# Nanobody side-chain swaps against Orphan protein

The target was Orphan protein: MRAWLAASLLLLLSGQVTAHQLKAAMTTVLINERTGNLELMHRFYLHDTEHAVETLIGGHADLFKHAKDRAEFAKYVNRKVALQLADKTPLKLSLVGQEVDGKFFWVYQETQIPADFSALRMQHGALRDVWADQVNMVNFEGKGKVKTLHFDGEDNWLTVHFDK

The starting nanobody, numbered sequentially along its chain, was: EVQLVESGGGLVQTGDSLRLSCAASGSTSTPRLMAWFRQAPGKQRELVARVFIGGLTNYADFAKVRFTISRDTAKQTVYLQMSSLRPEDTAVYYCAVYVLSQFYWGQGTQVTVSS

Predicted starting complex, target first:
Amino acid sequence: MRAWLAASLLLLLSGQVTAHQLKAAMTTVLINERTGNLELMHRFYLHDTEHAVETLIGGHADLFKHAKDRAEFAKYVNRKVALQLADKTPLKLSLVGQEVDGKFFWVYQETQIPADFSALRMQHGALRDVWADQVNMVNFEGKGKVKTLHFDGEDNWLTVHFDK
Amino acid sequence: EVQLVESGGGLVQTGDSLRLSCAASGSTSTPRLMAWFRQAPGKQRELVARVFIGGLTNYADFAKVRFTISRDTAKQTVYLQMSSLRPEDTAVYYCAVYVLSQFYWGQGTQVTVSS
């Protein structure tokens, strides 16, 4: 009898550790001095993306088959993500593209690396208007140690500071 | 730890084709980005083409028509198929990958296009 309870509990715990139920996204901001660009690589769960497109435009979304659905979500992300210098001067983000890879949907943006900066301001609202518990994690890489921002709850603009 | 080995460069004539290869070793993680850059004498290094983790490609304007980038994820290898080569394509071509939160570069392979 105890072995059955332990096996049942393990199955329940295993189900709860799967990432497919998390309301989370991950973004890398690569400060790429070799290209001269800030390169943003946004990773979303594919099913979250399909739901968001259906919520935004209605009907059924199929991101594997429909380039229009992929483009709609990328445009939405482009409206929900912004970067500024510390003095609030906006950086214009250009959409590079978007793609499906396995269970993930990727959106890519870039902008020119600004001259001399020690901080950036960021807004990342993608999917947070669809789910109140969505968390968007952002890692800044390529300028000293990796710095991280977490966008959740009522976060709007957050500031990352670089060591040098 | 990631090492990049470029190959396929050489001396060719205008109108010829070349296929560049770059194998990445020393990591089990799939690169999020693989790319080719080039640097002509006296010029800055410039992007030729890049391929993202899911296969999305992006090209510089000069490369859109004549060059094709591709990757073989199983071999951790990126290719650049260059066709209709011109003397202005003469440069050192560099492979680059973004993996494990770092950008890695190869030593370069020379492409020389004679008239």

All structures, and all gains, losses and ties reported here, were computed rather than measured.

## CDR2 and the neighbouring loops

Round 1 combined I53L and Y98R, and the predicted grip on the target loosened sharply. Binder Ile53 had rested against target Asp101 and Trp106, while binder Tyr98 had touched target Leu30 and Met41 and hydrogen-bonded to Glu141. The variant could not be placed reliably, so neither swap could be singled out.

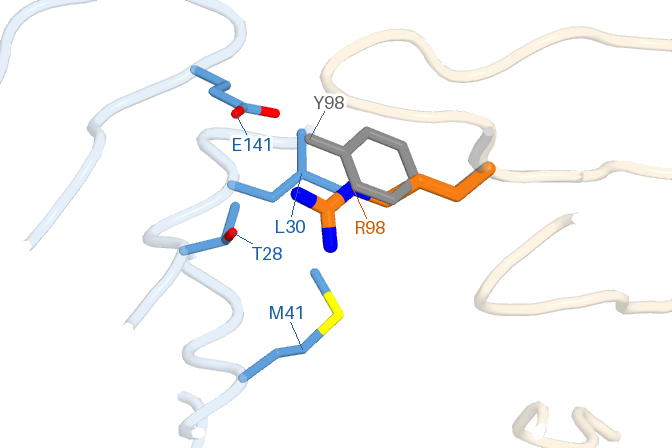
Y98R, overlaid on the earlier pose, with the old side chain gray, the new one orange and target Thr28, Leu30, Met41 and Glu141 blue. Dashes in these pictures mark polar contacts in a single prediction; the description keeps to bonds found in a majority of the models.

In round 2, the binder carrying L56M outperformed the parent sequence in predicted binding and replaced it. Like leucine, this CDR2 methionine lay along target Gly97, Gln98, Glu99 and Tyr108, with a backbone hydrogen bond to Glu99. Binder Ile53 lost contact with target Asp101. The contacts did not explain the gain, although a flexible, unbranched side chain may fit this surface better.

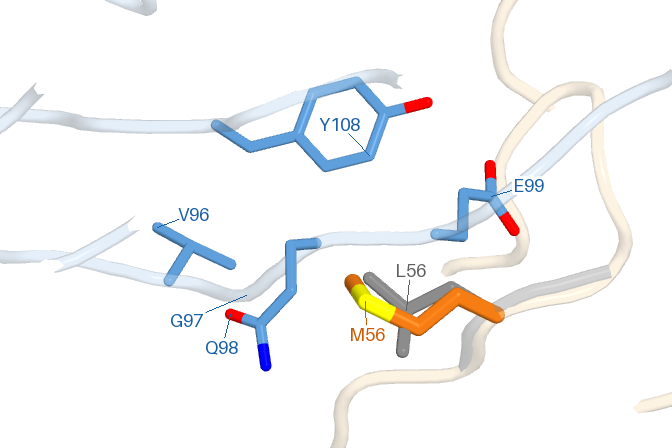
L56M beside target Val96 to Glu99 and Tyr108.

Round 3, with G54H, M56T and Y98I, was likely a major setback. No dependable pose emerged. The swaps enlarged a glycine whose backbone bonded to target Glu99, shortened the methionine and removed the tyrosine that bonded to target Glu141. Any of these could have contributed.

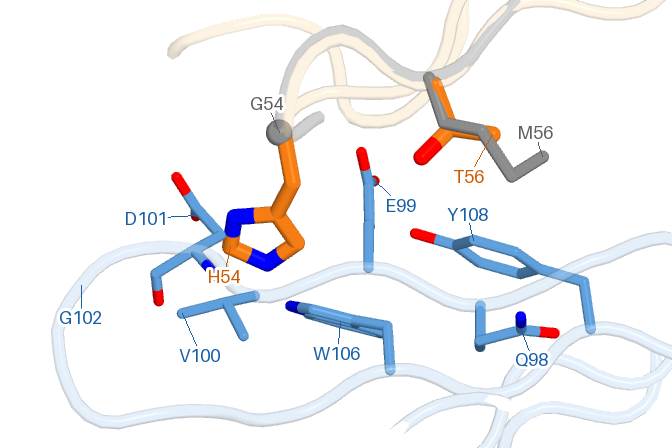
M56T and G54H, overlaid on the earlier pose, near target Gln98 to Gly102, Trp106 and Tyr108.

In round 4, the model suggested that M34T, F52Y and Q102K enhanced recognition of the target, and all three were carried forward. Binder Tyr52 kept the phenylalanine's contacts with target Val96 and Tyr108, while binder positions 34 and 102 had no lasting contact before or after. Binder Arg32 regained a salt bridge to target Glu141, and binder Phe37 met target Arg34. The benefit could not be assigned to one swap.

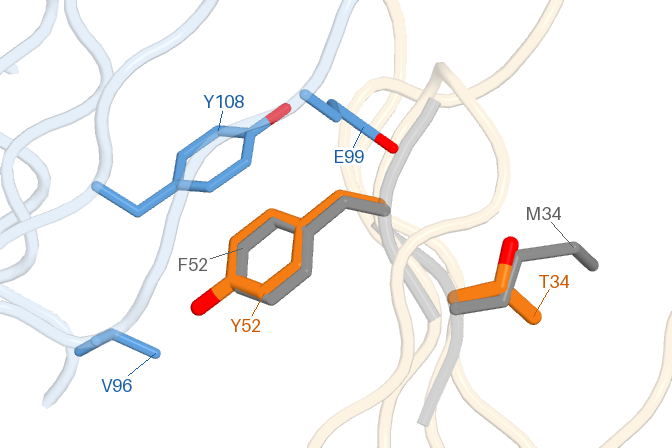
F52Y and M34T, with target Val96, Glu99 and Tyr108.

With Y52W and F103Y in round 5, the complex was predicted to form less readily. Binder Trp52 reached target Met41 as well as Val96 and Tyr108. In CDR3, Tyr103 gave up target Leu30, touched Arg34 and hydrogen-bonded to Asn32. Binder Asn58 lost target Val96, so the larger side chains may have bought their new contacts at the expense of the overall fit.

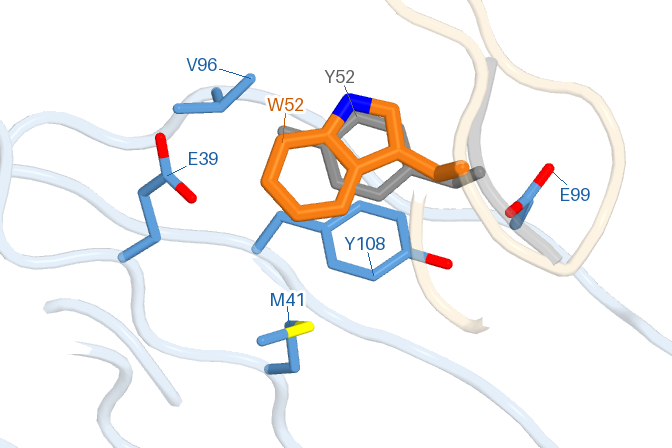
Y52W among target Glu39, Met41, Val96, Glu99 and Tyr108.

Round 6 introduced Y52I and I53V, and the modelled grip loosened greatly. The binding position became uncertain. Smaller side chains replaced both the ring against target Val96 and Tyr108 and the isoleucine against target Trp106, plausibly leaving too little nonpolar contact.

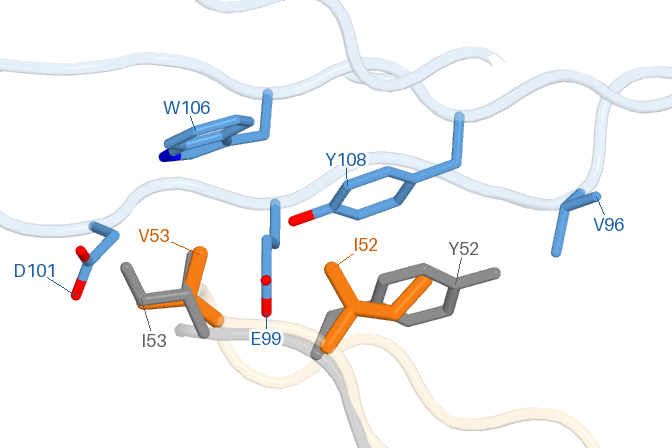
Y52I and I53V, overlaid on the earlier pose, with target Val96, Glu99, Asp101, Trp106 and Tyr108.

## CDR2 and the target's acidic residues

In round 7, the binder carrying G54K underperformed the parent sequence in predicted binding. Lys54 kept the backbone bond to target Glu99 and touched Glu99 and Asp101, but formed no salt bridge. Binder Tyr52 gained a hydrogen bond to target Glu39, among other shifts, while the Arg32 bridge to target Glu141 and the Met56 contact with target Gln98 disappeared. Glycine may have allowed a loop shape that lysine disturbed.

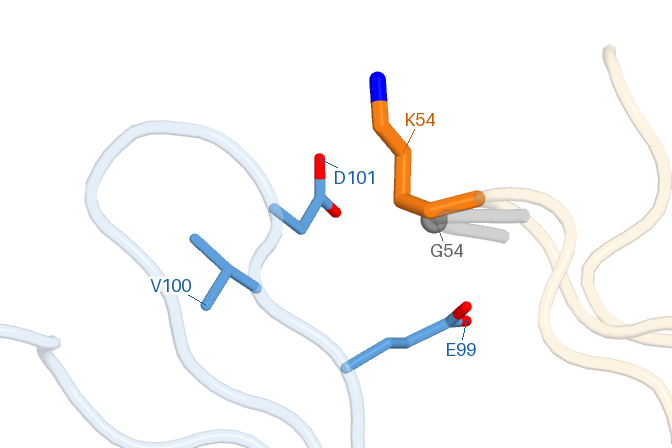
G54K beside target Glu99, Val100 and Asp101.

Round 8, R50K alone, was likely a setback. Binder Lys50 preserved the arginine's salt bridges to target Glu39 and Glu110, and binder Tyr52 additionally touched target Met41. The contacts thus gave no clear cause, though arginine's broad guanidinium group may span two carboxylates better than lysine's single amine.

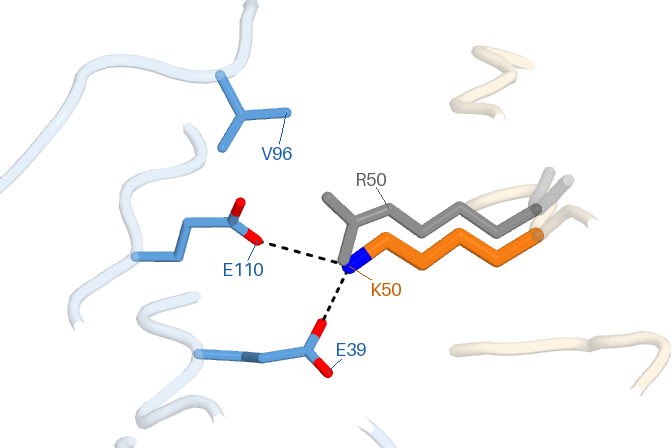
R50K with target Glu39, Val96 and Glu110.

In round 9, the model suggested that I53W severely hindered recognition. Isoleucine had sat against target Trp106, whereas tryptophan lost that contact and only grazed target Glu99, Asp101 and Tyr108. The bulky ring probably could not occupy the same space.

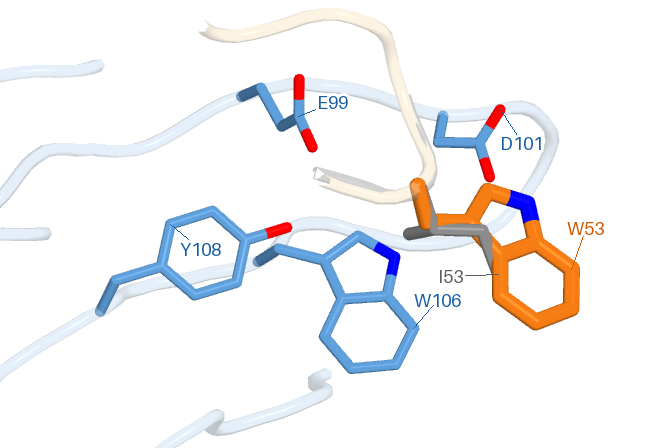
I53W near target Glu99, Asp101, Trp106 and Tyr108.

Given Y52R, M56W and S101K in round 10, the binder was expected to form its complex far less readily. The model settled on no reliable arrangement. The swaps put a charge where a ring had met target Val96 and Tyr108, added bulk at binder position 56 and removed the serine that bonded to target Glu141. Their effects could not be separated.

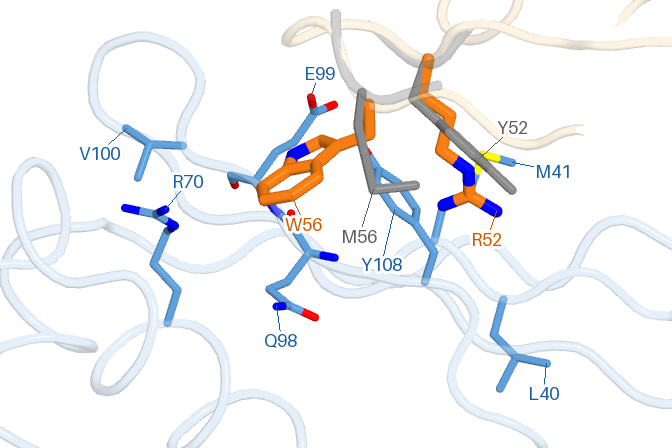
M56W and Y52R, overlaid on the earlier pose, with target Leu40, Met41, Arg70, Gln98 to Val100 and Tyr108.

## CDR1, CDR3 and the surface around target Leu30

With L33I and F103M in round 11, the predicted grip neither tightened nor loosened, and the parent sequence was retained. Binder Leu33 had only brushed target Glu39, whereas Ile33 settled against Met41. Binder Met103 largely gave up the phenylalanine's contacts with target Leu30 and Asn32. Gains and losses may have cancelled, or neither position mattered much.

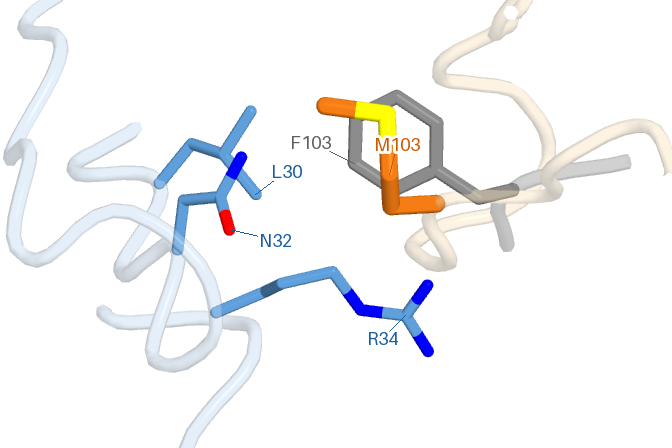
F103M near target Leu30, Asn32 and Arg34.

In round 12, the binder carrying Y98G fell short of the parent sequence in predicted binding. Glycine lost the hydrogen bond to target Glu141 and most of the contact with Leu30, and binder Ser101 also released Glu141. New contacts from binder Arg32, Leu33 and Arg50 apparently did not compensate for the missing tyrosine.

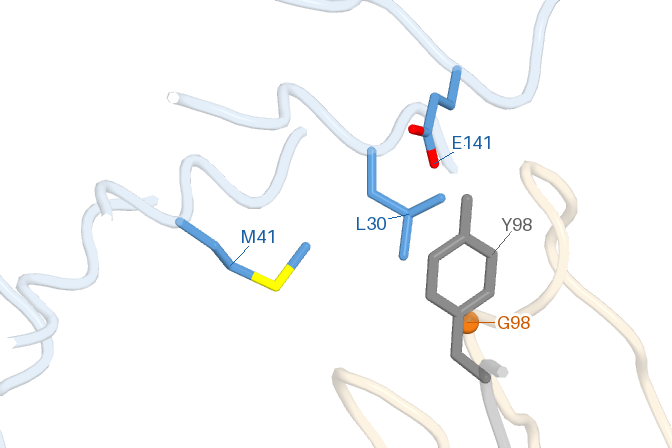
Y98G with target Leu30, Met41 and Glu141.

Round 13, pairing R50S with F103I, was likely a large setback. The binder adopted a different pose, in which Ser50 made no persistent contact and Ile103 only skimmed target Asn32. Losing the salt bridges to target Glu39 and Glu110 was the more plausible cause, since even lysine had fared worse at position 50, but the swaps were not isolated.

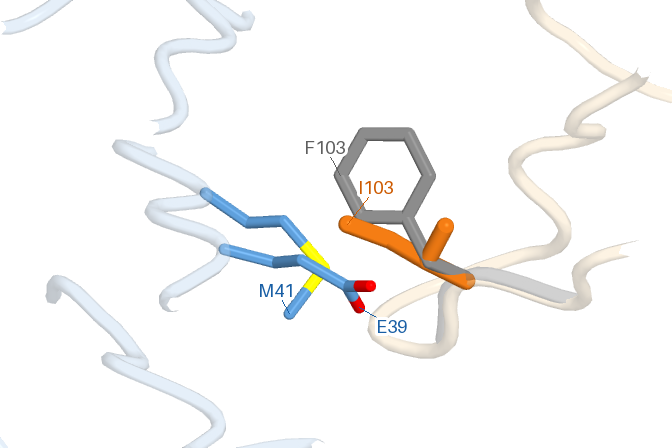
F103I, with the old binder overlaid on the new pose, and target Glu39 and Met41.

In round 14, the model suggested that Y52F, M56L and F103E together left recognition essentially unchanged, so none was kept. Binder Phe52 still met target Val96 and Tyr108, and Leu56 kept the methionine's contacts except target Gln98. Binder Glu103 exchanged contacts with target Leu30 and Asn32 for a salt bridge to Arg34, which may have offset the return to leucine.

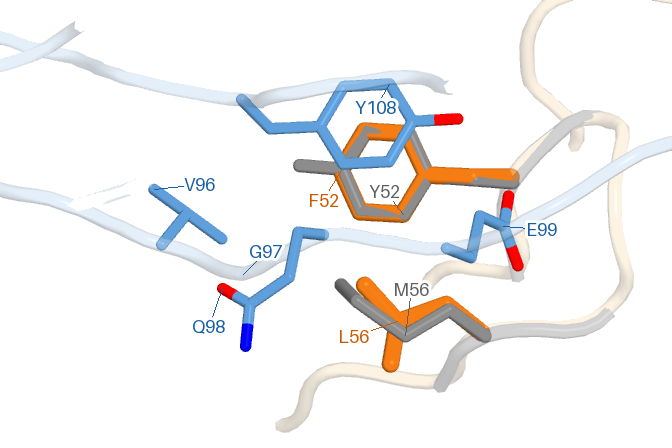
M56L and Y52F beside target Val96 to Glu99 and Tyr108.

With R32E and F103T in round 15, the complex was predicted to form more readily, and this variant became the parent sequence. Binder Arg32 had bonded to target Thr28 and Glu141, whereas Glu32 lay against Met41 and Trp106. Binder Thr103 only grazed target Leu30. Binder Gln44 and Arg45 reached target Thr35 and binder Arg50 reached target Val96, while the Ser101 bond to target Glu141 and the Phe37 contact with target Arg34 were lost. A small reseating of the binder may have outweighed the lost salt bridge, but neither swap could be credited alone.

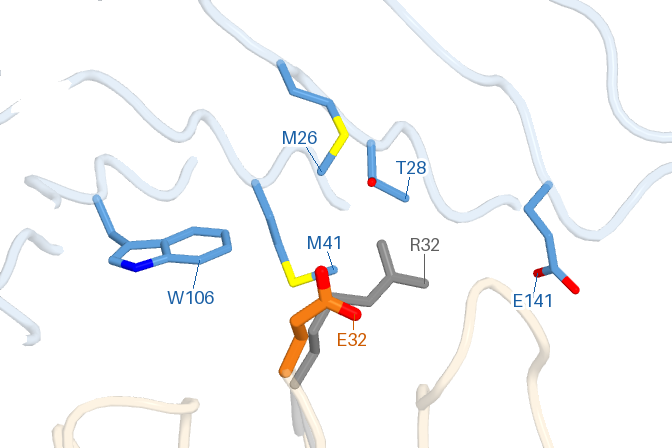
R32E among target Met26, Thr28, Met41, Trp106 and Glu141.

## CDR2 and the Val96–Glu99 strand of the target

Round 16 combined L33I, R50K and M56I, and the computed grip loosened sharply. Binder Ile33 still touched target Met41, and Lys50 kept its salt bridges but lost target Val96. Binder Ile56 retained only target Glu99, where methionine had covered Val96 to Glu99 and Tyr108. The contacts with target Thr35 from binder Gln44 and Arg45 also vanished. Branching near the backbone at position 56 may have compounded the cost of R50K.

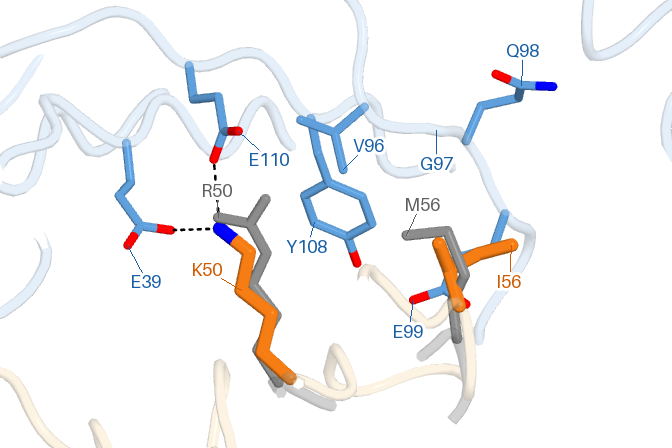
M56I and R50K with target Glu39, Val96 to Glu99, Tyr108 and Glu110.

In round 17, the binder carrying Y52F and M56S fell far below the parent sequence in predicted binding. No trustworthy pose was found. Phenylalanine lacked the hydroxyl with which binder Tyr52 now bonded to target Glu39, and serine was too short to cover the strand as methionine had. Because Phe52 had been tolerated earlier, M56S was the likelier cause, though this remained an inference.

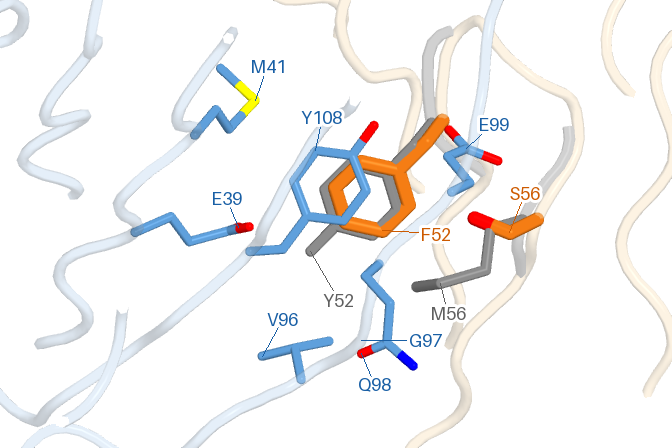
Y52F and M56S, overlaid on the earlier pose, with target Glu39, Met41, Val96 to Glu99 and Tyr108.

## The interface as a whole

The best design came from round 15 and carried R32E, M34T, F52Y, L56M, Q102K and F103T. Its interface was modelled with confidence, and its predicted binding was far better than that of the starting nanobody.

Its sequence was: EVQLVESGGGLVQTGDSLRLSCAASGSTSTPELTAWFRQAPGKQRELVARVYIGGMTNYADFAKVRFTISRDTAKQTVYLQMSSLRPEDTAVYYCAVYVLSKTYWGQGTQVTVSS

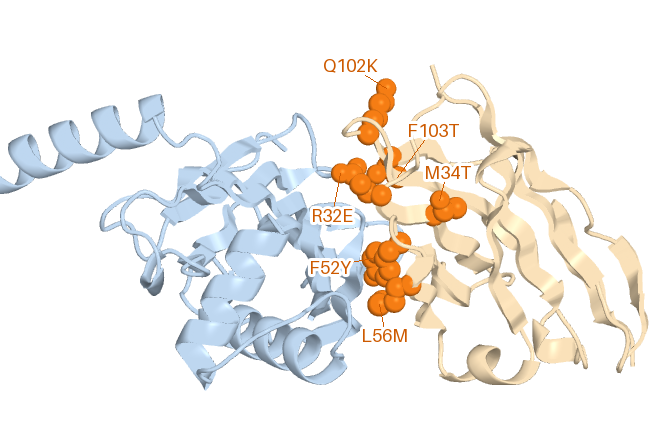
The whole final complex, with the target pale blue, the binder pale orange and side chains that differ from the start as orange spheres.

The predictions favored an interface built around CDR2. At binder position 50, they preferred arginine, bridging target Glu39 and Glu110. Position 52 suited tyrosine or phenylalanine against target Val96 and Tyr108, and position 53 suited isoleucine against target Trp106. Binder Gly54 and Gly55 supplied backbone bonds to target Glu99, and position 56 favored methionine along the same strand, with leucine a workable second. In CDR3, tyrosine was favored at position 98, over target Leu30 and beside Glu141.

The periphery appeared more permissive. Binder position 103 accepted methionine, glutamate or threonine alongside other swaps, and position 32 did not require its salt bridge.

The predictions argued against lysine at binder positions 50 and 54, tryptophan at 53 and glycine at 98. Less directly, because other swaps accompanied them, they also disfavored serine at 50, nonaromatic residues at 52, and short, beta-branched or very bulky residues at 56.